Target, an Rrf2 family transcriptional regulator from a Gemmatimonadota bacterium: MILSRACNYGLQAVLHLARHDGRPLLCKEISQALNIPQHFLAKILQDLSRRSLLQSFKGRGGGFKLARSADKIKLLDVVETIEGAEFDAGCVLGLRECSDEEACPVHHQWKQIRAQILNMLSEKSVKGLLEDTASQCLLALAEVKN

Starting antibody Fv, with heavy (HC) and light (LC) chains each numbered sequentially: VH: EVQLVESGGGLIQPGGSLRLSCAASGFTSSLYIMSWVRQAPGKGLEWVSVIKYDGKTNYADSVKGRFTISRDNSKNTLYLQMSSLRAEDTAVYYCARLGPLGRQYWGQGTMVTVSS VL: DIQMTQSPFTLSASVGDRVTITCRASQSTEINVNWYQQKPGKAPKLLIYADRILESGVPSRFSGSESGTDFTLTISSLQPEDFATYYCQQSNIVPYTFGQGTKVEIK

Predicted complex (target, then binder):
């Protein structure tokens, strides 16, 4: 998988919060809706809050919501928050010696694919993804019950 | 630490050509959107050009057709090739890196003076 | 292209004053606004990015806010080192255009 499990869960959480009109949702509520382990999700939500993508609220009626309008959050913002900078800089084969100077057979092709992935993640917003997801594919995120 | 160091500025006659360099350190420049911004003496900031992850470029109308942004990944260096220079191109030129949430990191700039 | 219209162009103030600078974007969607401080002979210094996130090391007297197409930089109590020129910039949609600048001067 190109993105980590934490990143996939983070993206799903951000999309879920974007669909729920901005009222705060508890970690437990998000965990149950998305079928994500609550302890794992809690760390992801804290990271996203620390990086100003989510806003957290304490006490009754608290929880998490988007800190910014969904049209201002790029997919790459979420990915870099969770994975850190340059998350895909390494060799796709995992070879320590793979570099521009000593390239493995797929190194240059991977660099081109990586650039296209970064371009897509940097151009696509959370709102744009939701608008494209009138499709049945993302109805499953809104109805995670299995 | 992130550093951007511009060089290659100087005095040039109108119609001349000049290449600016921006040496990046502390990060891999090909994994970021990189740009040039300029400021004429006593004037505001003006975006000049951008190069994206896949090498696609965009230019301000004022420089389109005369300036070319490029990147040498083996040297971790951004370039701005300027040609058909005019007096109005006189400015400090800054290199910038676009980070998450639109956060930009800046170099200290290099001065280009176009005069006879 | 997104236009950023900054006001005022010049602002006279005293130490301790509350200062407000406004930047109006030609659209409100899909933009992030940065605020910069620039002193003569120096490169611009990032103060605020993503409308209201304070850059590390920037004093808490600086704040940003947004409402629709209006973006505001506020200095709650002006200090002697805050006399400078301030610029807004949108940084999400190419071209990454700047406002015209606001020079904050001693009264």
């Amino acid at each position: 998988m190109i993105l980590s499990r934490a990143c996939n869960y983070g993206l799903q959480a951000v999309l879920h919060l974007a669909r729920h009109d901005g009222r705060p949702l508890l970690c437990k509520e998000i965990s149950q809706a998305l079928n994500i382990p609550q302890h794992f999700l809690a760390k992801i939500l804290q990271d996203l809050s620390r990086r100003s993508l989510l806003q957290s609220f304490k006490g009754r009626g608290g929880g998490f919501k988007l800190a910014r309008s969904a049209d201002k959050i790029k997919l790459l913002d979420v990915v870099e928050t969770i994975e850190g900078a340059e998350f895909d800089a390494g060799c796709v084969l995992g070879l320590r010696e793979c570099s521009d100077e000593e390239a493995c057979p797929v190194h240059h092709q991977w660099k081109q694919i990586r650039a296209q992935i970064l371009n897509m993640l940097s151009e696509k917003s959370v709102k744009g993804l939701l608008e494209d997801t009138a499709s049945q594919c993302l109805l499953a995120l809104a109805e995670v019950k299995n | 630490e992130v550093q951007l160091v511009e060089s290659g500025g100087g005095l040039i006659q109108p119609g001349g050509s000049l290449r600016l360099s921006c040496a990046a350190s502390g990060f891999t420049s090909s994994l970021y959107i990189m740009s040039w911004v300029r400021q004429a003496p006593g004037k505001g900031l003006e975006w000049v050009s951008v190069i994206k992850y896949d090498g696609k470029t965009n230019y301000a109308d004022s420089v389109k057709g005369r300036f070319t942004i490029s990147r040498d990944n083996s040297k971790n260096t951004l370039y701005l090739q300027m040609s058909s220079l005019r007096a109005e191109d006189t400015a400090v030129y800054y290199c910038a890196r676009l980070g998450p949430l639109g956060r930009q990191y800046w170099g200290q700039g290099t001065m280009v003076t176009v005069s006879s | 292209d997104i236009q950023m219209t900054q006001s005022p162009f010049t602002l006279s103030a005293s130490v301790g004053d509350r200062v407000t600078i406004t930047c109006r974007a030609s659209q409100s969607t899909e933009i992030n606004v940065n605020w910069y401080q620039q002193k003569p002979g120096k490169a611009p210094k990032l103060l605020i990015y993503a409308d209201r996130i304070l850059e590390s090391g920037v004093p808490s007297r600086f704040s940003g806010s947004e409402s629709g197409t209006d973006f505001t930089l506020t200095i709650s109590s002006l200090q002697p080192e805050d006399f400078a020129t301030y610029y807004c910039q949108q940084s999400n949609i190419v071209p990454y255009t700047f406002g015209q600048g606001t020079k904050v001067e001693i009264k």

All structures and all effects on binding described here are computed, not measured.

## Step 1

The edits are HC T28→R/D54→S. In CDR-H1, T28 hydrogen-bonds to target E86, while D54 in CDR-H2 only grazes target A115 and N119. Computed binding goes down. R28 keeps the backbone hydrogen bond and forms a salt bridge with E86, and S54 stays marginal. However, HC L31 loses target R114 and HC Y32 shifts from E86 to A85, which may outweigh the new charge pair.

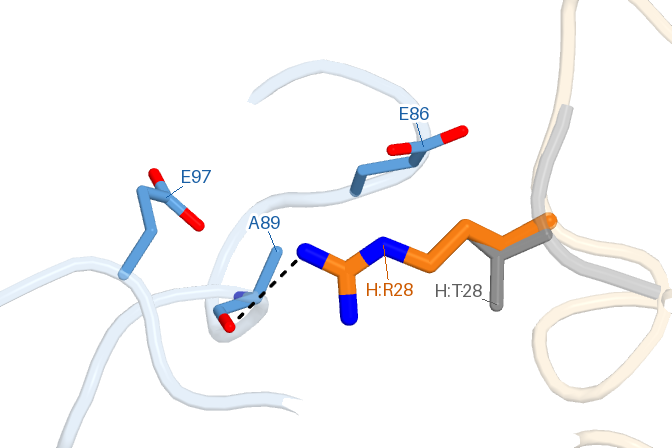
HC T28→R near target E86, A89 and E97, with the old side chain gray, the new one orange and target residues blue. Dashes in these pictures mark polar contacts in a single prediction; the text follows the consensus of the predictions, so the two can differ.

## Step 2

HC Y53→K replaces a CDR-H2 ring that lies against target A115, L118, N119 and S122. Predicted affinity falls sharply. The lysine gives up this helical surface to reach target L76 and form a salt bridge with E80. A flexible, charged side chain is probably poor cover for the partly nonpolar patch around L118.

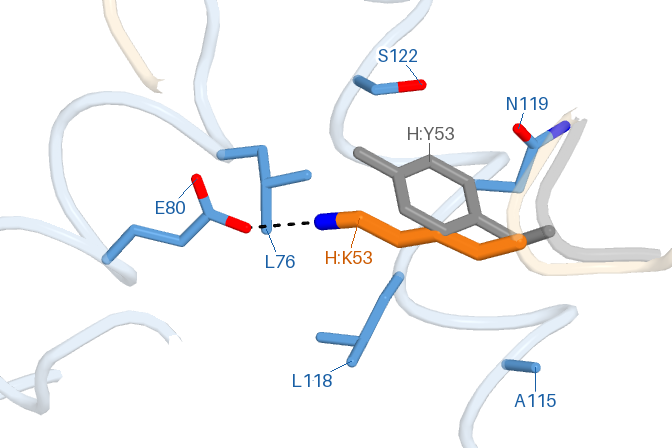
HC Y53→K with target L76, E80, A115, L118, N119 and S122.

## Step 3

This step combines HC L31→N/LC D51→Y. L31 in CDR-H1 packs against target E86, A89 and R114, and D51 in CDR-L2 forms salt bridges with target R68 and K72. Predicted affinity is much lower, and the variant cannot be placed reliably on the target. Losing nonpolar packing and charge pairing together may be the cause, but neither edit can be blamed individually.

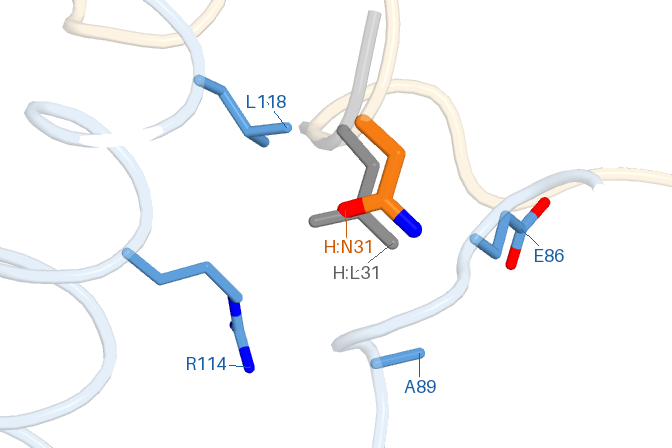
HC L31→N, laid onto the earlier design's pose, with target E86, A89, R114 and L118.

## Step 4

LC R52→N changes a CDR-L2 residue that has no persistent contact with the target. The edit is predicted to boost binding, and the variant becomes the current lead. N52 merely brushes target R68, but its neighbors rearrange. LC I53 packs against R68, LC N32 moves its hydrogen bond from R68 to the target K72 backbone, and LC D51 pairs with K72 alone. Removing a positive charge near these basic target residues plausibly relieves repulsion.

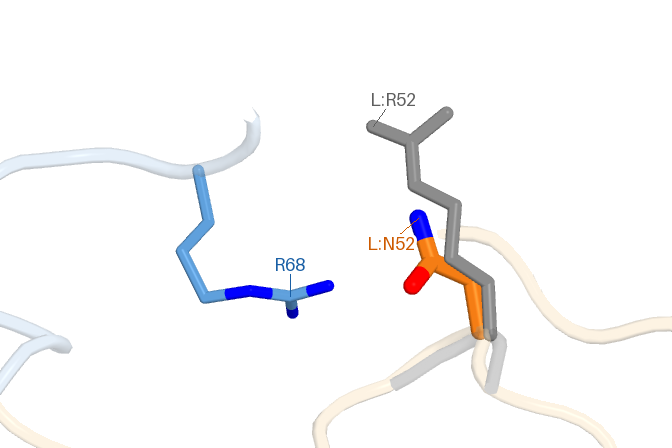
LC R52→N beside target R68.

## Step 5

In LC D51→Y/N92→D, the CDR-L2 aspartate being replaced pairs with target K72, and the CDR-L3 asparagine rests on target K74. Predicted affinity is lower than for the current lead. Y51 touches K72 without the salt bridge, and D92 makes no lasting contact despite its complementary charge. LC E30 also loses its backbone hydrogen bond to target D71. Both variants containing Y51 fare poorly, suggesting a bad fit for the ring, although each carries a second edit.

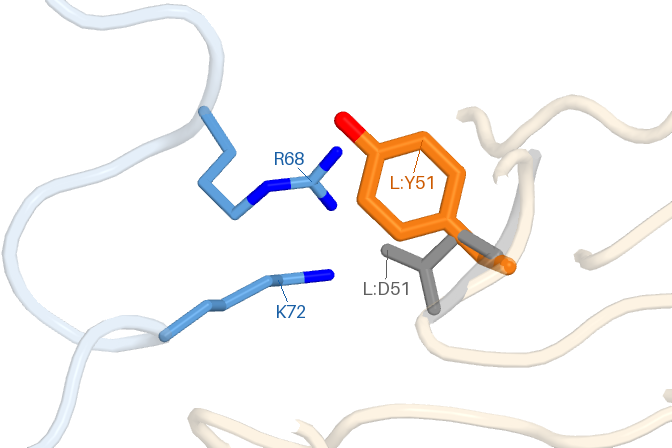
LC D51→Y with target R68 and K72.

## Step 6

The edits are HC P100→K/LC E30→D. P100 in CDR-H3 lies just within reach of target R51, D77 and E80, and E30 in CDR-L1 packs on target D71 and hydrogen-bonds to it through the backbone. Computed binding goes down. K100 contacts D77 but sits close to the positive R51, and D30 loses the hydrogen bond. Repulsion from R51 is a plausible contributor.

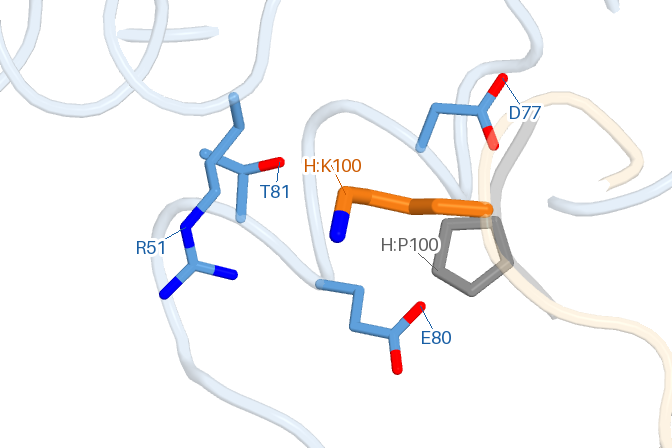
HC P100→K among target R51, D77, E80 and T81.

## Step 7

HC Y32→R/P100→V alters CDR-H1, where Y32 packs on target E86, and CDR-H3, where P100 skims target R51, D77 and E80. Predicted affinity rises, and both edits enter the current lead. R32 forms a salt bridge with E80, while V100 packs against D77 and E80. HC Y53 gains target L76 and HC L101 gains target R68, though HC T28 and L31 let go of E86. Charge pairing and closer packing on the acidic helix probably outweigh that loss, but the edits' shares cannot be separated.

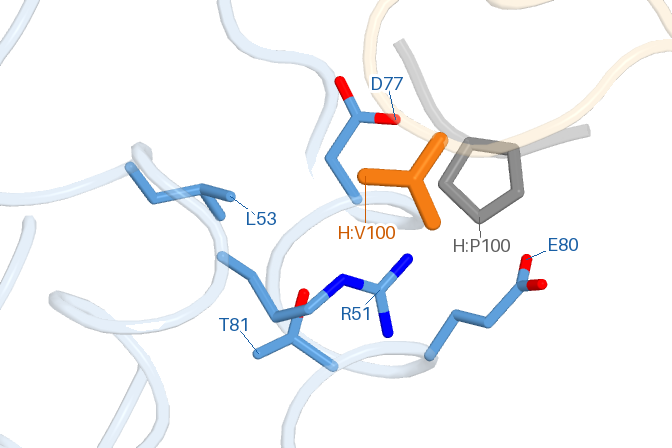
HC P100→V among target R51, L53, D77, E80 and T81.

## Step 8

HC V100→L lengthens the CDR-H3 side chain that rests on target D77 and E80. Computed binding is essentially unchanged, so valine stays. Leucine keeps D77 and trades E80 for R51, and LC E30 gains a salt bridge with target K74. The site appears to accept either aliphatic residue.

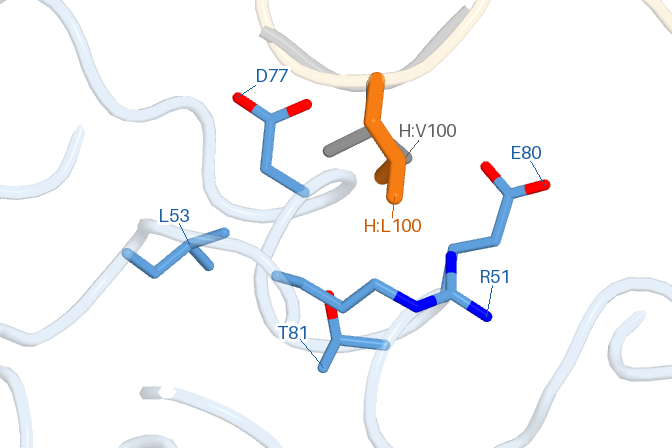
HC V100→L among target R51, L53, D77, E80 and T81.

## Step 9

The pair HC K52→W/LC N32→W replaces a CDR-H2 salt bridge to target E123 and a CDR-L1 hydrogen bond to the target K72 backbone. It is predicted to diminish binding severely, and no dependable bound arrangement emerges. Rigid, bulky rings may fit badly at these polar sites, but there are no contacts to show which matters more.

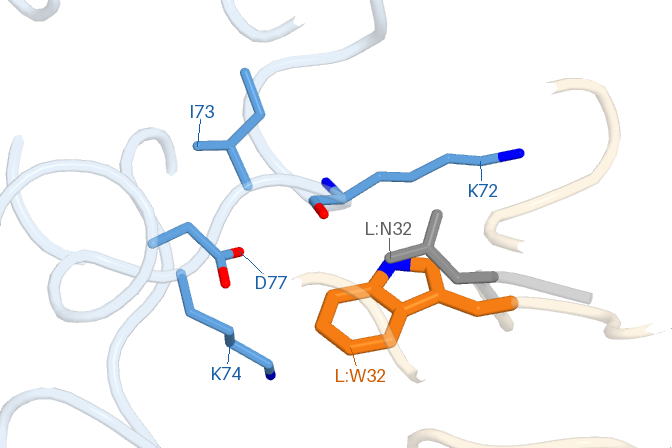
LC N32→W, laid onto the earlier design's pose, with target K72, I73, K74 and D77.

## Step 10

LC N32→S/D51→S shrinks two residues directed at target K72: N32 in CDR-L1 hydrogen-bonds to its backbone, and D51 in CDR-L2 pairs with its charge. Predicted affinity holds about level, and the edits are not kept. Both interactions disappear, while HC R32 gains a hydrogen bond to the target A85 backbone, HC V100 reaches target R51, and HC L101 shifts from target R68 to S52. Either these changes compensate or the lost bonds contribute little.

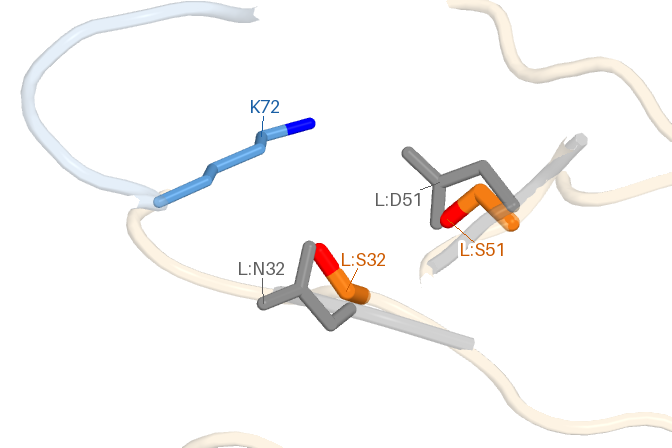
LC N32→S/D51→S beside target K72.

## Step 11

The edits are HC Y53→P/LC N32→R. Y53 in CDR-H2 covers target L76, L118, N119 and S122, and N32 in CDR-L1 hydrogen-bonds to the target K72 backbone. Computed binding goes up, making this the current lead. LC R32 keeps that bond, packs along K72 and adds a salt bridge to target D77. P53 retains L118 and N119, so this contact needs no aromatic ring. HC L31 and HC R32 now also pack on target F87. The added charge pair and nonpolar burial may both help, though neither edit is tested alone.

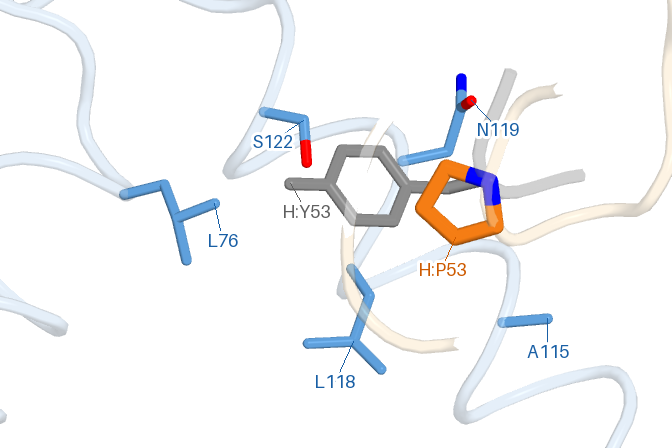
HC Y53→P with target L76, A115, L118, N119 and S122.

## Step 12

HC L31→V/I33→K changes CDR-H1, where L31 packs against target F87, D88 and L118, and I33 against target S122. Predicted affinity falls. K33 adds a hydrogen bond to the S122 backbone and a salt bridge to target E123, but the shorter V31 no longer reaches F87. The new polar bonds may not repay the lost packing and the cost of stripping water from a lysine.

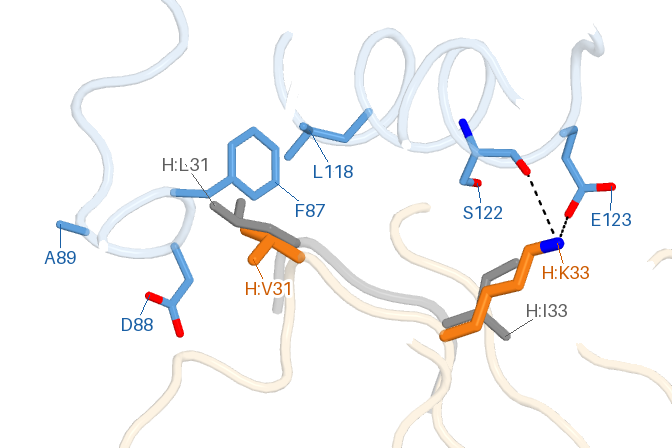
HC L31→V/I33→K with target F87, D88, A89, L118, S122 and E123.

## Step 13

LC T29→M/I31→Q falls in CDR-L1, where T29 grazes target D71 and the I31 backbone hydrogen-bonds to target K72. Computed binding barely moves, and the current lead stands. M29 makes no stable contact, and Q31 preserves the backbone bond. LC E30 loses its hydrogen bond to D71, while LC R32 gains packing on target K74. Neither edited side chain seems to matter much.

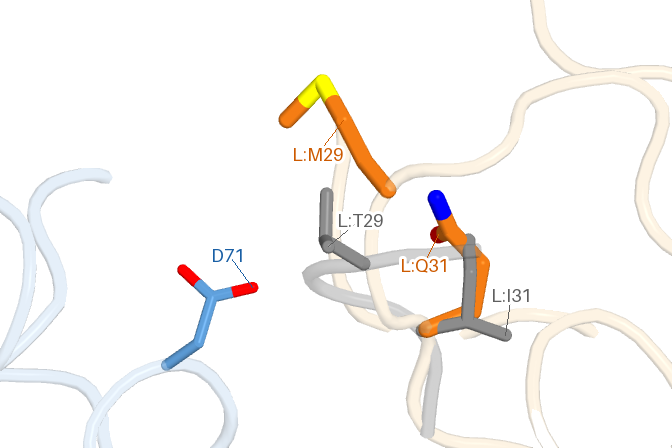
LC T29→M/I31→Q near target D71.

## Step 14

LC I31→L swaps in an isomer at the CDR-L1 position whose backbone bonds to target K72. Predicted affinity is about the same, so isoleucine remains. L31 only brushes K72, and LC E30 again loses its bond to target D71 as LC R32 gains target K74. The loop appears able to shift at little net cost.

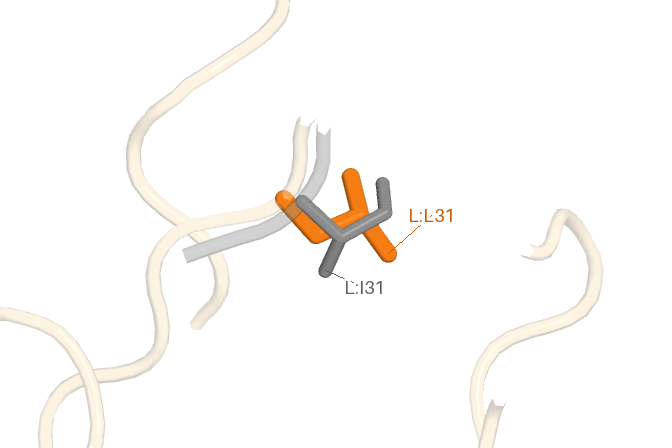
LC I31→L, with no target residue close enough to be drawn.

## Step 15

HC K52→R changes the CDR-H2 lysine that packs on target N119 and E123 and forms a salt bridge with the latter. The edit is predicted to leave binding much as it was and is not carried forward. Arginine keeps the salt bridge and the N119 contact, suggesting that either long cation serves.

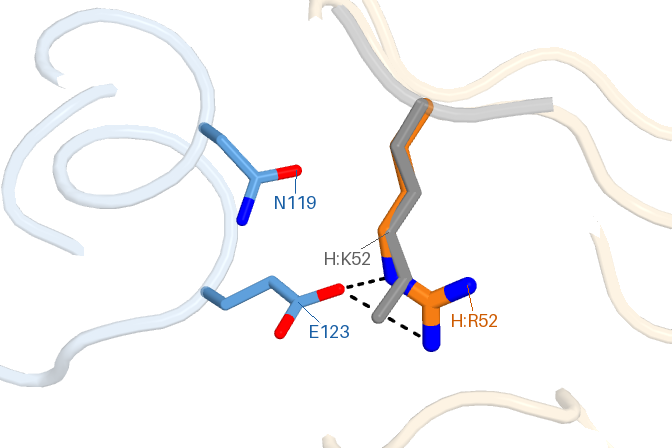
HC K52→R with target N119 and E123.

## Step 16

The edits are HC F27→N/P53→D. F27 in CDR-H1 lightly touches target A85 and E86, and P53 in CDR-H2 packs on target L118 and N119. Predicted affinity is lower. N27 stays peripheral, and D53 lies against target A115 and L118. HC L31 loses target F87 and L118, and HC R32 loses F87. A charge again seems ill-suited to this patch, though removing F27 may also unsettle CDR-H1.

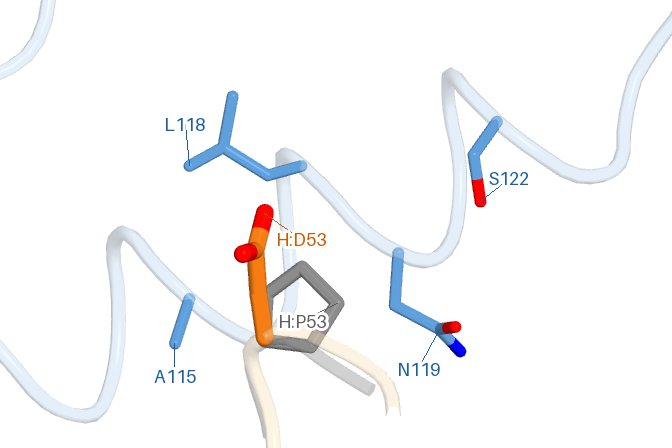
HC P53→D with target A115, L118, N119 and S122.

## Final design

The best design overall is that of step 11, which carries HC Y32→R/Y53→P/P100→V and LC N32→R/R52→N. Its predicted affinity is far higher than that of the starting antibody, and its interface is modelled with confidence.

Final sequence: VH: EVQLVESGGGLIQPGGSLRLSCAASGFTSSLRIMSWVRQAPGKGLEWVSVIKPDGKTNYADSVKGRFTISRDNSKNTLYLQMSSLRAEDTAVYYCARLGVLGRQYWGQGTMVTVSS VL: DIQMTQSPFTLSASVGDRVTITCRASQSTEIRVNWYQQKPGKAPKLLIYADNILESGVPSRFSGSESGTDFTLTISSLQPEDFATYYCQQSNIVPYTFGQGTKVEIK

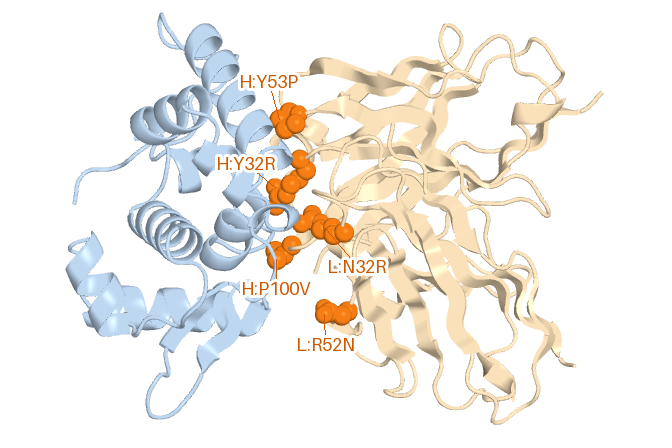
The final complex, with the target pale blue, the binder pale orange and side chains that differ from the start as orange spheres.

## What the predictions favor

On the target's acidic helix, the predictions favor arginines at LC 32 and HC 32, pairing with D77 and E80 respectively, with HC R97 also engaging E80. Beside them, HC 100 suits valine or leucine, and HC L101 packs on target S52, L53 and R68. Around target F87 and L118, they favor nonpolar cover from leucine at HC 31 and an uncharged residue such as proline at HC 53. Lysine or arginine at HC 52 complements target E123.

Along the target's R68 to K74 stretch, the light chain supplies backbone hydrogen bonds and polar contacts from N92, with a neutral residue favored over arginine at LC 52. LC D51 and framework E66 pair with target K72, although D51 appears dispensable. LC 29 and 31 tolerate the substitutions tried.

The predictions argue against lysine at HC 53 and, less directly because these edits come in pairs, against aspartate there, lysine at HC 100, smaller residues at HC 31, and bulky aromatics at HC 52, LC 32 or LC 51. An added salt bridge is not enough in itself, as several variants gain one, lose packing and are predicted to bind more weakly.